The target is a DUF2470 domain-containing protein from Halobacteria, and the sequence used here may be just one domain of it. Its binding site combines a helical stretch, strands and loops, with exposed hydrophobic side chains flanked by charged ones. The binder is an 80-residue helical miniprotein. All the structures and binding outcomes below are computed, and none has been measured.

Target sequence: MTEQTTEGEYRVLESTRDRAEWLLLDVESADPTYVAREGYDEPLQSAVDGVTAGNRLRAELVWDDGDPRFDDLEVIEETTVAFTRTREDLFGDAHGAWRDAEEAGQPMGSRVLVGQQGGQPVGVVYTFADQPGQRDLFEEFRDGVKPLEPLLERLTEAEDPPFAAFVVDHHDLPFLAVVLAFDRDGVLATTMRETYFGASLFDSGALDVDVAGGYEGDFDFDAPGGSGGHDHDHD

Starting binder sequence: MTVEELIKKLEDFKKALEKGDASDKYSYKIVKDVEDFLKKNKLSEEEKKKLLELAEEIEEKDKNYDYDVSFLVFIIKNRI

Computed backbone of the complex, before any changes:
């Protein structure tokens, strides 16, 4: 029996180093921990299998021979996070947020997104200027080097989770877009998934299950759960 | 925390940026502290002006468009 345990709250990301792991970012410190996804007895294995990228967990971790494993976990917020690089044209409010920030000489901008039926906010888009040199904010968010948590926490001032967050990097634009939908299952989130995420997530079958993370992928045969790529086409 | 303490934290952070000593963890903590303070407190016009001046000075030090710095400046300018 291991003698070292910790308890905390974590934001979950997919691990880009190993598909058999979840990446947990401590909500308070942003410290990363890579935790095994497999090798648990029931019912814990079913709980771990139910985790989705972007979820907030309350969890107890234990170190088995130096490797962290879940001892217990609870999904306390079903927010989702997805990442894609695209050549699909970004929507007008993303361009507008960027243009307004650029004209003001600021490296980031934002706009509240309003539904078609008028009046009600459905989300927010943030734009971030490309970083100089070899830094890549998209990769920093995806790899947990920079946490999305401050953006999510700010959103809770006006809306209750679960949210859907979409980190979208357009190959030809000088900015990164982060879209936060107030309703994980609402029209904005569905539109984002259909428009930008049909072949996204990771270079595996699961990554091309659907157009926007909630429906079928666009792979060759009836690809198992869809297929397609996490996009590496930053040339 | 008082507004004077927040100003001190921001001044120290600016100095760290000048020296290249602002770690990701330090930056994350500053963003959280500023956001938490601004949610809970009303500022005089004088205090708002001082914070906006600091935000501009910090922005000038951000030659690399660091996400944490950009967001810090953004929340100060937009919440005030």
């Amino acid at each position: 029996m291991t003698e070292q345990t910790t308890e905390g709250e974590y934001r979950v990301l997919e691990s880009t180093r190993d598909r058999a792991e979840w990446l947990l970012l401590d909500v308070e410190s942003a410290d990363p921990t890579y935790v095994a996804r497999e090798g648990y007895d029931e019912p814990l294995q079913s709980a771990v299998d139910g985790v989705t990228a972007g979820n907030r967990l309350r969890a107890e971790l234990v170190w088995d021979d130096g490797d962290p494993r879940f001892d217990d976990l609870e999904v306390i917020e079903e927010t989702t996070v997805a990442f894609t690089r695209t050549r699909e044209d970004l929507f007008g409010d993303a361009h507008g947020a960027w243009r307004d920030a650029e004209e003001a000489g600021q490296p980031m901008g934002s706009r509240v997104l309003v539904g078609q039926q008028g009046g009600q906010p459905v989300g927010v888009v943030y734009t971030f200027a490309d970083q100089p040199g070899q830094r890549d904010l998209f990769e920093e968010f995806r790899d947990g080097v920079k946490p999305l948590e401050p953006l999510l926490e700010r959103l809770t001032e006006a809306e209750d989770p679960p949210f859907a967050a979409f980190v979208v990097d357009h190959h030809d634009l000088p900015f990164l877009a982060v879209v936060l939908a107030f309703d994980r299952d609402g029209v904005l989130a569905t539109t984002m998934r259909e428009t930008y995420f049909g072949a996204s997530l990771f270079d595996s079958g699961a990554l091309d299950v659907d157009v926007a993370g909630g429906y079928e992928g666009d792979f060759d045969f009836d690809a198992p759960g869809g297929s397609g790529g996490h996009d590496h086409d930053h040339d | 925390m008082t507004v004077e303490e927040l100003i001190k934290k921001l001044e120290d952070f600016k100095k760290a940026l000048e020296k290249g000593d602002a770690s990701d963890k330090y930056s994350y903590k500053i963003v959280k502290d500023v956001e938490d303070f601004l949610k809970k407190n009303k500022l005089s016009e004088e205090e708002k002006k001082k914070l906006l001046e600091l935000a501009e000075e910090i922005e000038e030090k951000d030659k690399n468009y660091d996400y944490d710095v950009s967001f810090l400046v953004f929340i100060i300018k937009n919440r005030i």

The binder's second helix runs along the target's V27 to D31 and P147 to E157. Its fourth helix, with the loop leading into it, covers the target's P107, M108, Y126, F128 and K146. Each variant is made from the best design so far and compared with it. I call that design the reference, and initially it is the starting sequence. Edited positions always belong to the binder.

The first variant changes I to A at position 30, a residue in the second helix with no consistent target contact. Predicted binding is far weaker, and the complex can no longer be placed reliably. Interface contacts don't explain this. The isoleucine may support the binder's own core, where an alanine would leave a gap.

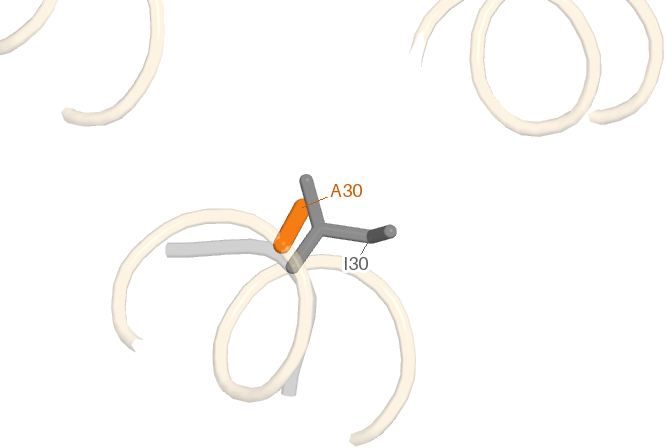
I to A at position 30, laid onto the reference pose, with the old side chain gray and the new one orange; target residues are blue in these close-ups, but none is near enough to appear here. Throughout, dashed lines are the polar contacts of just the one model drawn; some don't hold up in repeat predictions, and the text doesn't count them.

Next is D to G at position 24, where the aspartate forms a salt bridge from the second helix to the target's K146. This variant scores far below the reference. The glycine only grazes K146, and a new contact between the binder's I75 and the target's R154 doesn't compensate. Losing the charge pair is a likely cause, and glycine may also loosen the helix.

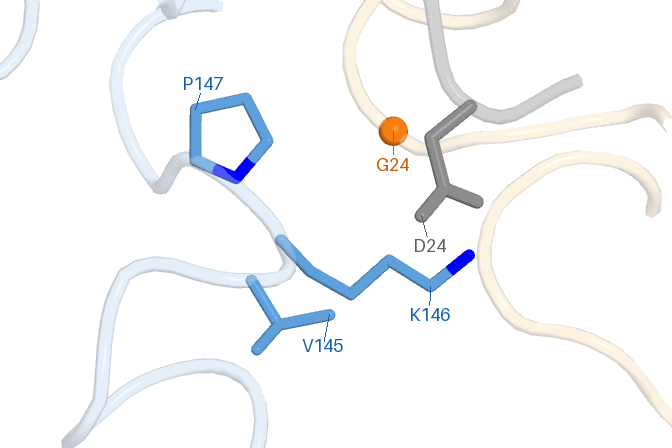
D to G at position 24, with the target's V145, K146 and P147.

Now take Y to V at position 67, in the fourth helix. The tyrosine sits against the target's F128, L137, F141 and K146 and hydrogen bonds to the backbone of P147. The edit is predicted to weaken binding severely, and no dependable bound structure emerges. Valine is probably too short to fill this pocket, and it has no side-chain group to make the hydrogen bond.

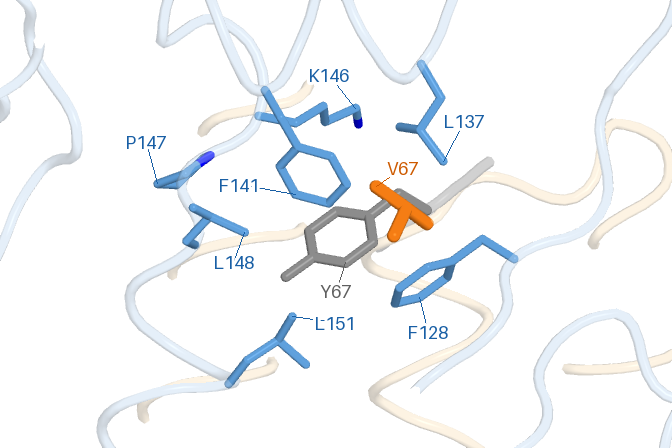
Y to V at position 67, with target residues including F128, L137, F141, K146 and P147.

One residue earlier, in the loop, comes D to G at position 66. The aspartate pairs with both R135 and K146 of the target. Predicted binding is much weaker, with the binder's placement left uncertain. Glycine removes the negative charge facing these basic residues, and it may make the loop that positions the binder's Y67 too flexible.

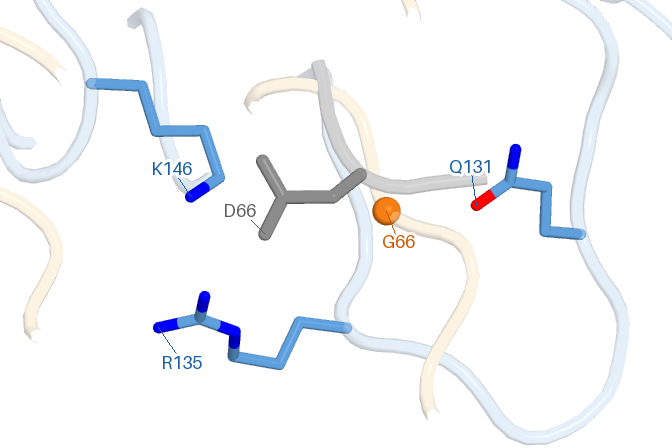
D to G at position 66, with the target's Q131, R135 and K146.

Another variant tries Y to K at position 67, replacing the ring that lies among the target's F128, L137 and F141. It scores far below the reference and yields no trustworthy pose. Lysine has length, but it lacks a broad flat surface. It would also bring a positive charge into a largely hydrophobic pocket beside the target's K146, which probably adds to the cost.

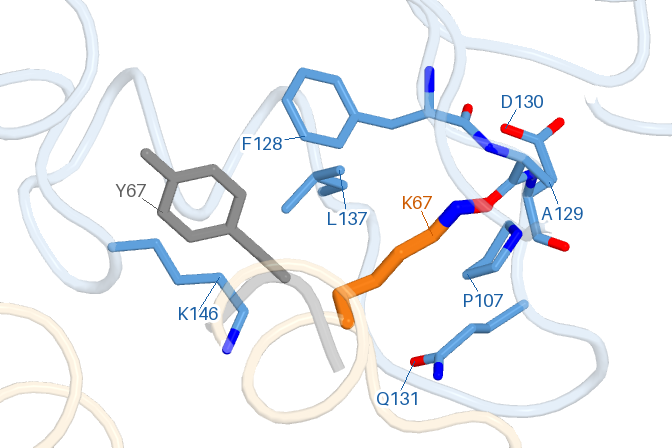
Y to K at position 67, with target residues including F128, L137 and K146.

With Y to S at position 65, the edit falls on a loop tyrosine that rests on the target's P107 and A129. Predicted binding is weaker. The serine still meets P107 and now touches Q131 instead of A129, while the binder's N64 gains a backbone hydrogen bond to the target's Q134. A small polar residue presumably covers this surface less well than a ring.

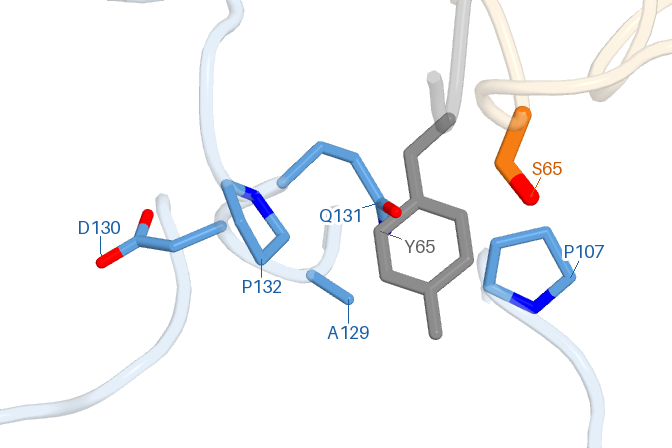
Y to S at position 65, with target residues including P107, A129 and Q131.

The next variant combines Y to N at position 28 with F to I at position 71. Y28 hydrogen bonds to the backbone of the target's V27 and lies across S29, A30, P147, E149 and P150, while F71 contacts the target's M108, P150, L151 and R154. Predicted binding is about unchanged, and the reference stays. The asparagine only brushes the target, but the isoleucine keeps M108 and L151 and reaches F128, and the binder's F74 picks up R154. Either both edits are tolerated or one offsets the other. A long contact list evidently doesn't make a residue indispensable.

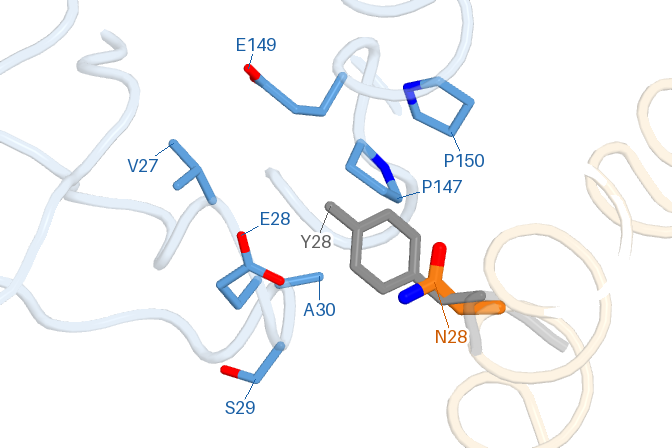
Y to N at position 28, with target residues including V27, S29, A30, P147 and P150.

Another pair is K to Y at position 39 and Y to R at position 65. The lysine, in the second helix, leans on the target's E157, and the tyrosine covers P107 and A129. Together the edits are predicted to weaken binding. Y39 still meets E157, and R65 touches P107 and Q131. The binder's N64 gains a backbone hydrogen bond to Q134, but its E35 loses the salt bridge to R154 and approaches the like-charged E153, and its Y67 loses the bond to P147. The result resembles that of serine at 65, though I can't assign it to either edit.

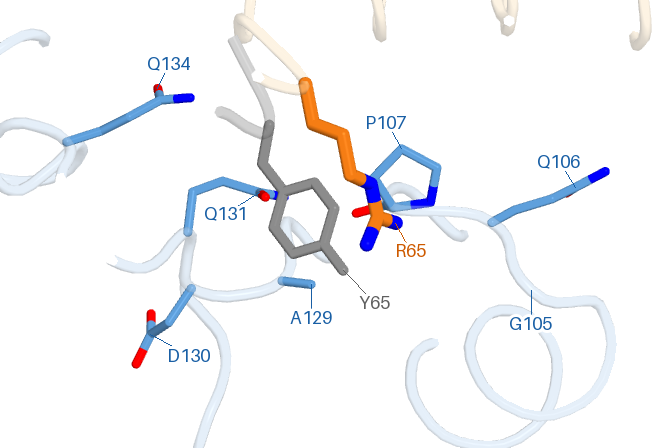
Y to R at position 65, with target residues including P107, A129, Q131 and Q134.

Y to Q at position 65, on its own, again replaces the ring over the target's P107 and A129. This variant scores below the reference. The glutamine keeps P107 and makes a backbone hydrogen bond with Q131, but the A129 contact goes, as does the bond from the binder's Y67 to the target's P147. Serine, arginine and glutamine all give up A129, which suggests that the aromatic ring seats this version of the loop better.

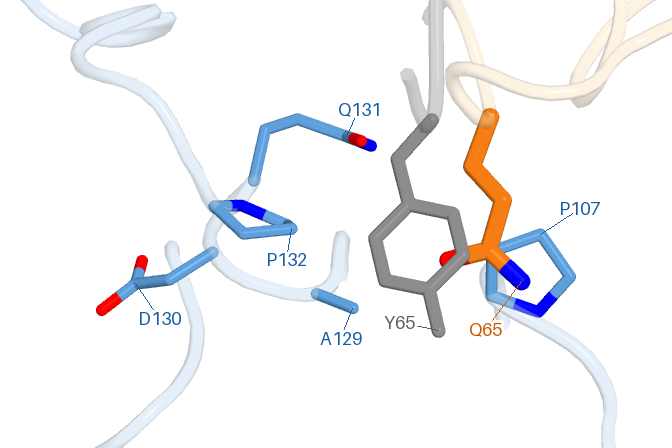
Y to Q at position 65, with target residues including P107, A129 and Q131.

Then comes F to P at position 71, where the phenylalanine faces the target's M108, P150, L151 and R154. The edit is predicted to weaken binding greatly, and the pose becomes unreliable. Since the variant with isoleucine here held level, losing the aromatic ring is unlikely to be the whole reason. Proline has no backbone NH and probably distorts the fourth helix.

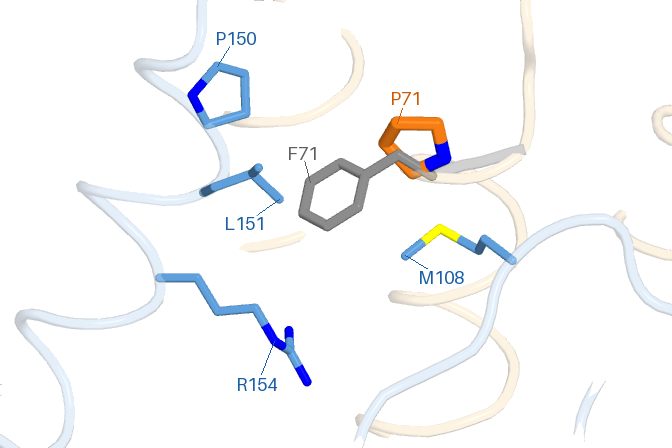
F to P at position 71, laid onto the reference pose, with the target's M108, P150, L151 and R154.

Y to F at position 67 removes just the hydroxyl from the residue that fills the target's F128, L137 and F141 pocket and bonds to the P147 backbone. Predicted binding is far weaker, and no convincing complex is found. The ring is still there, so the hydroxyl appears to matter a great deal. Valine, lysine and phenylalanine each lack tyrosine's combination of an aromatic surface and a hydrogen-bonding tip.

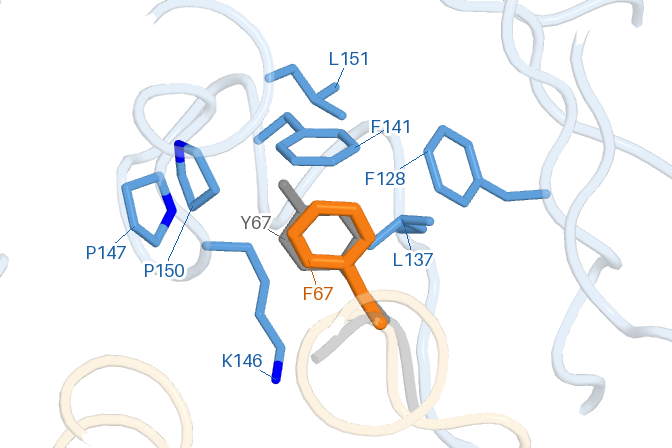
Y to F at position 67, with target residues including F128, L137, F141 and P147.

Further along the fourth helix is F to W at position 74, whose ring lies on the target's M108, S110 and Y126. The variant scores below the reference. Tryptophan keeps those contacts and adds R154, but the binder's Y67 loses its hydrogen bond to P147. The larger ring may nudge the helix enough to disturb that anchor.

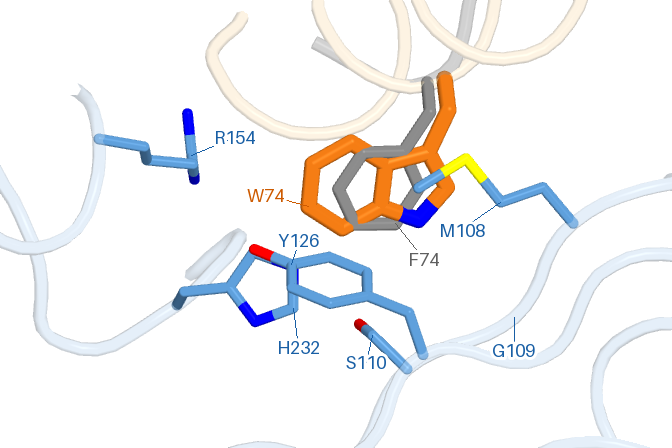
F to W at position 74, with target residues including M108, S110, Y126 and R154.

K to Q at position 39 is next paired with S to L at position 70. The lysine touches the target's E157, and the serine, in the fourth helix, touches P107. Predicted binding is much weaker, with no reliable structure from which to read new contacts. Leucine might fit poorly against P107, or the lost charge near E157 might matter, but this variant can't separate the two.

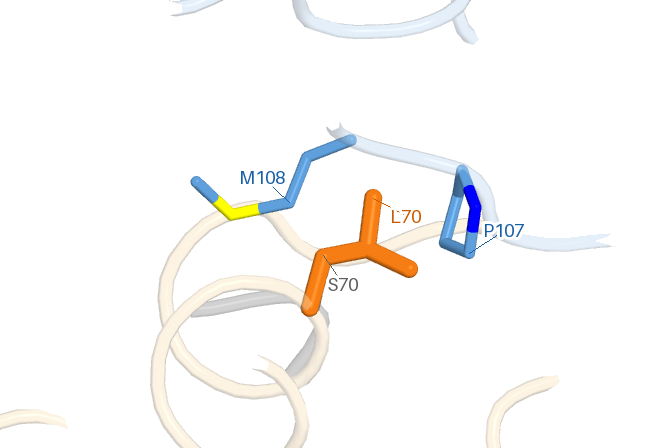
S to L at position 70, laid onto the reference pose, with the target's P107 and M108.

In the third helix, E to Q at position 59 alters a glutamate that only skims the target's Q106 and P107. This edit is predicted to strengthen binding, and the variant becomes the reference. The glutamine hydrogen bonds to the backbone of the target's G105. Elsewhere, the binder's K32 gains a salt bridge to E28 and its V31 loses contact with P150. An amide can donate a hydrogen bond to a backbone carbonyl, which a charged carboxylate cannot, and dropping a negative charge may also suit this acidic target.

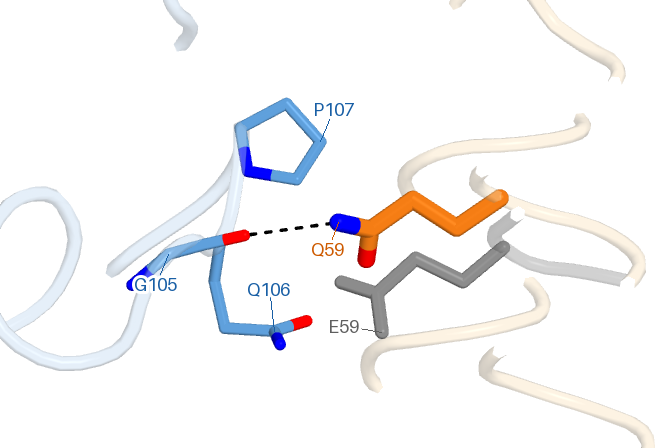
E to Q at position 59, with the target's G105, Q106 and P107.

On that background come D to L at position 68 and S to I at position 70, both in the fourth helix. The aspartate forms a salt bridge with the target's K146, and the serine now makes only glancing contact with P107 and M108. The variant scores above the reference and replaces it, so both edits carry forward. L68 rests against P147, and I70 against P107 and M108. The binder's Y28 and K32 settle onto E28 and its Y67 onto P147, while Q59 loses its bond to G105 and Y65 leaves P107 and A129.

The added hydrophobic contact plausibly outweighs the lost salt bridge, especially as the binder's D24 and D66 remain available to K146. Neither edit can be credited alone. The contrast with leucine at 70 could reflect side-chain shape, but the accompanying edits differ too.

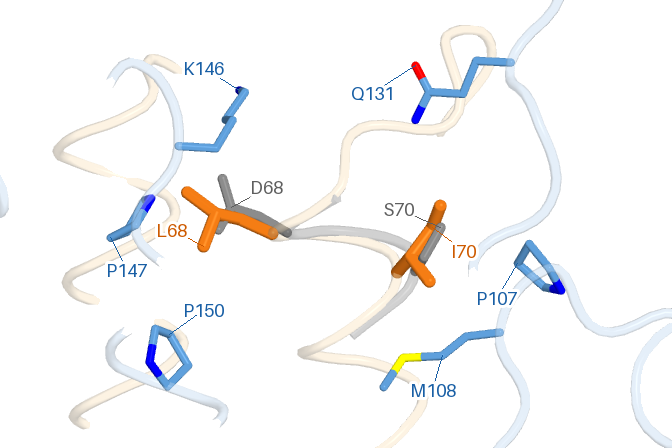
D to L at position 68 and S to I at position 70, with target residues including P107, M108, K146 and P147.

Back in the second helix is E to Q at position 35. The glutamate pairs with the target's R154 but also sits near the like-charged E157. Predicted binding is stronger, making this the new reference. The glutamine hydrogen bonds to the backbone of P150 and lies against P150 and E153. Around it, the binder's K39 switches its salt bridge from E157 to E153, and R79 gains contact with R154 as F71 loses it. A neutral amide probably suits this spot because it relieves the repulsion while keeping a polar interaction.

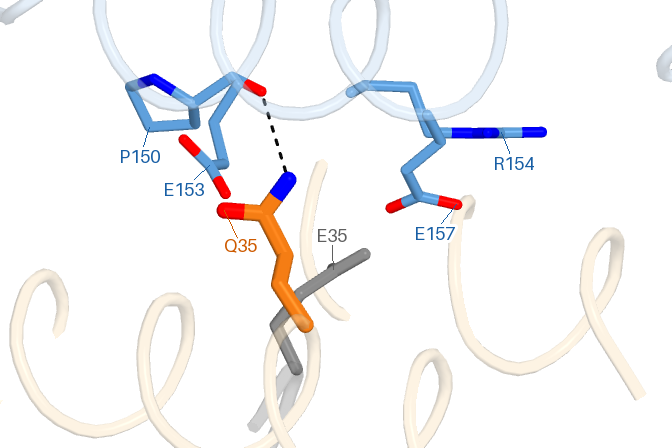
E to Q at position 35, with the target's P150, E153, R154 and E157.

K to R at position 77 changes a fourth-helix lysine that hydrogen bonds to the target's Q106. The variant scores about level with the reference and is not kept. Arginine retains the hydrogen bond and adds some contact with Q106, so the two long basic side chains seem to do much the same job.

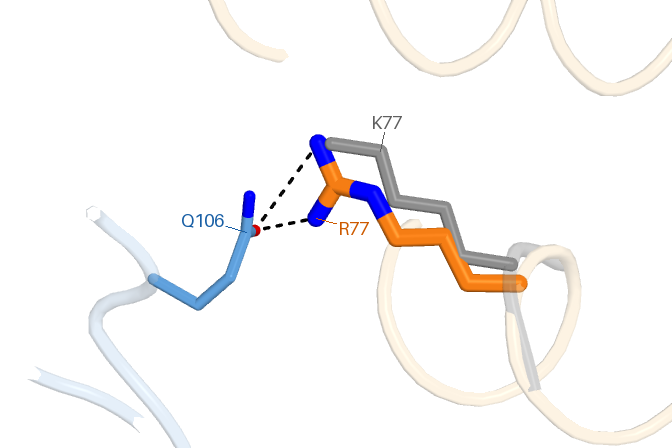
K to R at position 77, with the target's Q106.

Another variant joins K to V at position 39 with K to L at position 48. K39 pairs with the target's E153 and touches E157, whereas K48, in the third helix, has no lasting target contact. Predicted binding is essentially unchanged, so the reference stands. Valine keeps the E157 contact without the salt bridge, and L48 stays clear of the target. The binder's D36 ends up near the like-charged E153, while its Y65 gains contact with Q134 and F71 regains R154. The salt bridge from position 39 looks dispensable, although the changes could be cancelling out.

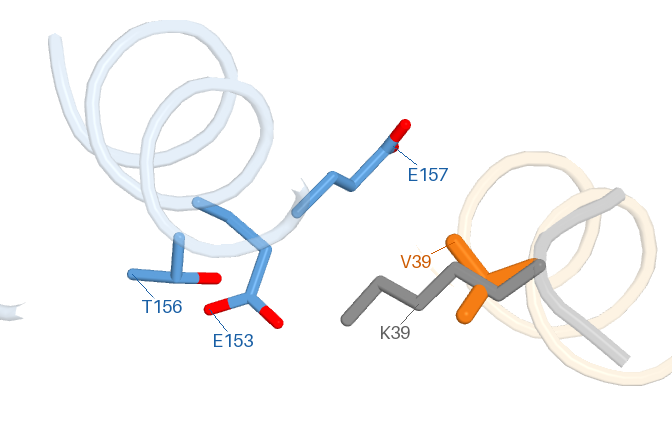
K to V at position 39, with the target's E153, T156 and E157.

The best design overall carries E to Q at position 35, E to Q at position 59, D to L at position 68 and S to I at position 70. Its predicted binding is far stronger than that of the starting design, and its interface is modelled with confidence.

Final binder sequence: MTVEELIKKLEDFKKALEKGDASDKYSYKIVKDVQDFLKKNKLSEEEKKKLLELAEEIQEKDKNYDYLVIFLVFIIKNRI

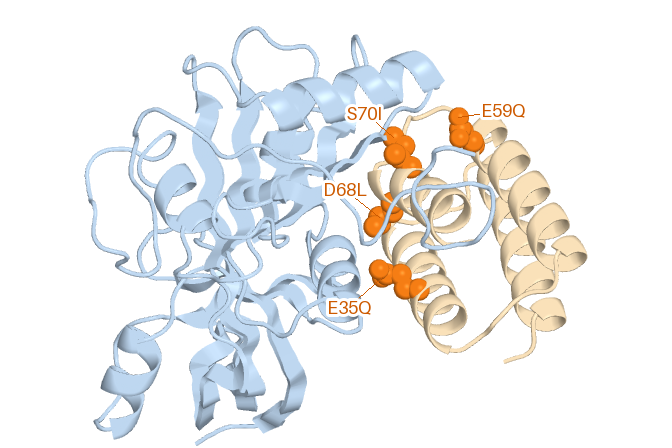
The whole final complex, with the target pale blue, the binder pale orange and the side chains that differ from the start as orange spheres.

For this target, the predictions favor a binder built around tyrosine at position 67, with its ring among the target's F128, L137 and F141 and its hydroxyl able to reach the P147 backbone. They favor keeping the binder's D24 and D66 facing the target's K146. The fourth helix does best with hydrophobic side chains: leucine at 68 together with isoleucine at 70, phenylalanine or possibly isoleucine at 71, and phenylalanine rather than tryptophan at 74. Glutamine is preferred to glutamate at 35 and 59, and tyrosine fares best of the residues tried at 65. Positions 28, 39, 48 and 77 appear more forgiving, though only 77 was changed alone.

The edits the predictions argue against are replacing the binder's Y67, even with phenylalanine, putting glycine at 24 or 66, putting proline at 71, and trimming I30 to alanine, even though that residue makes no steady contact with the target.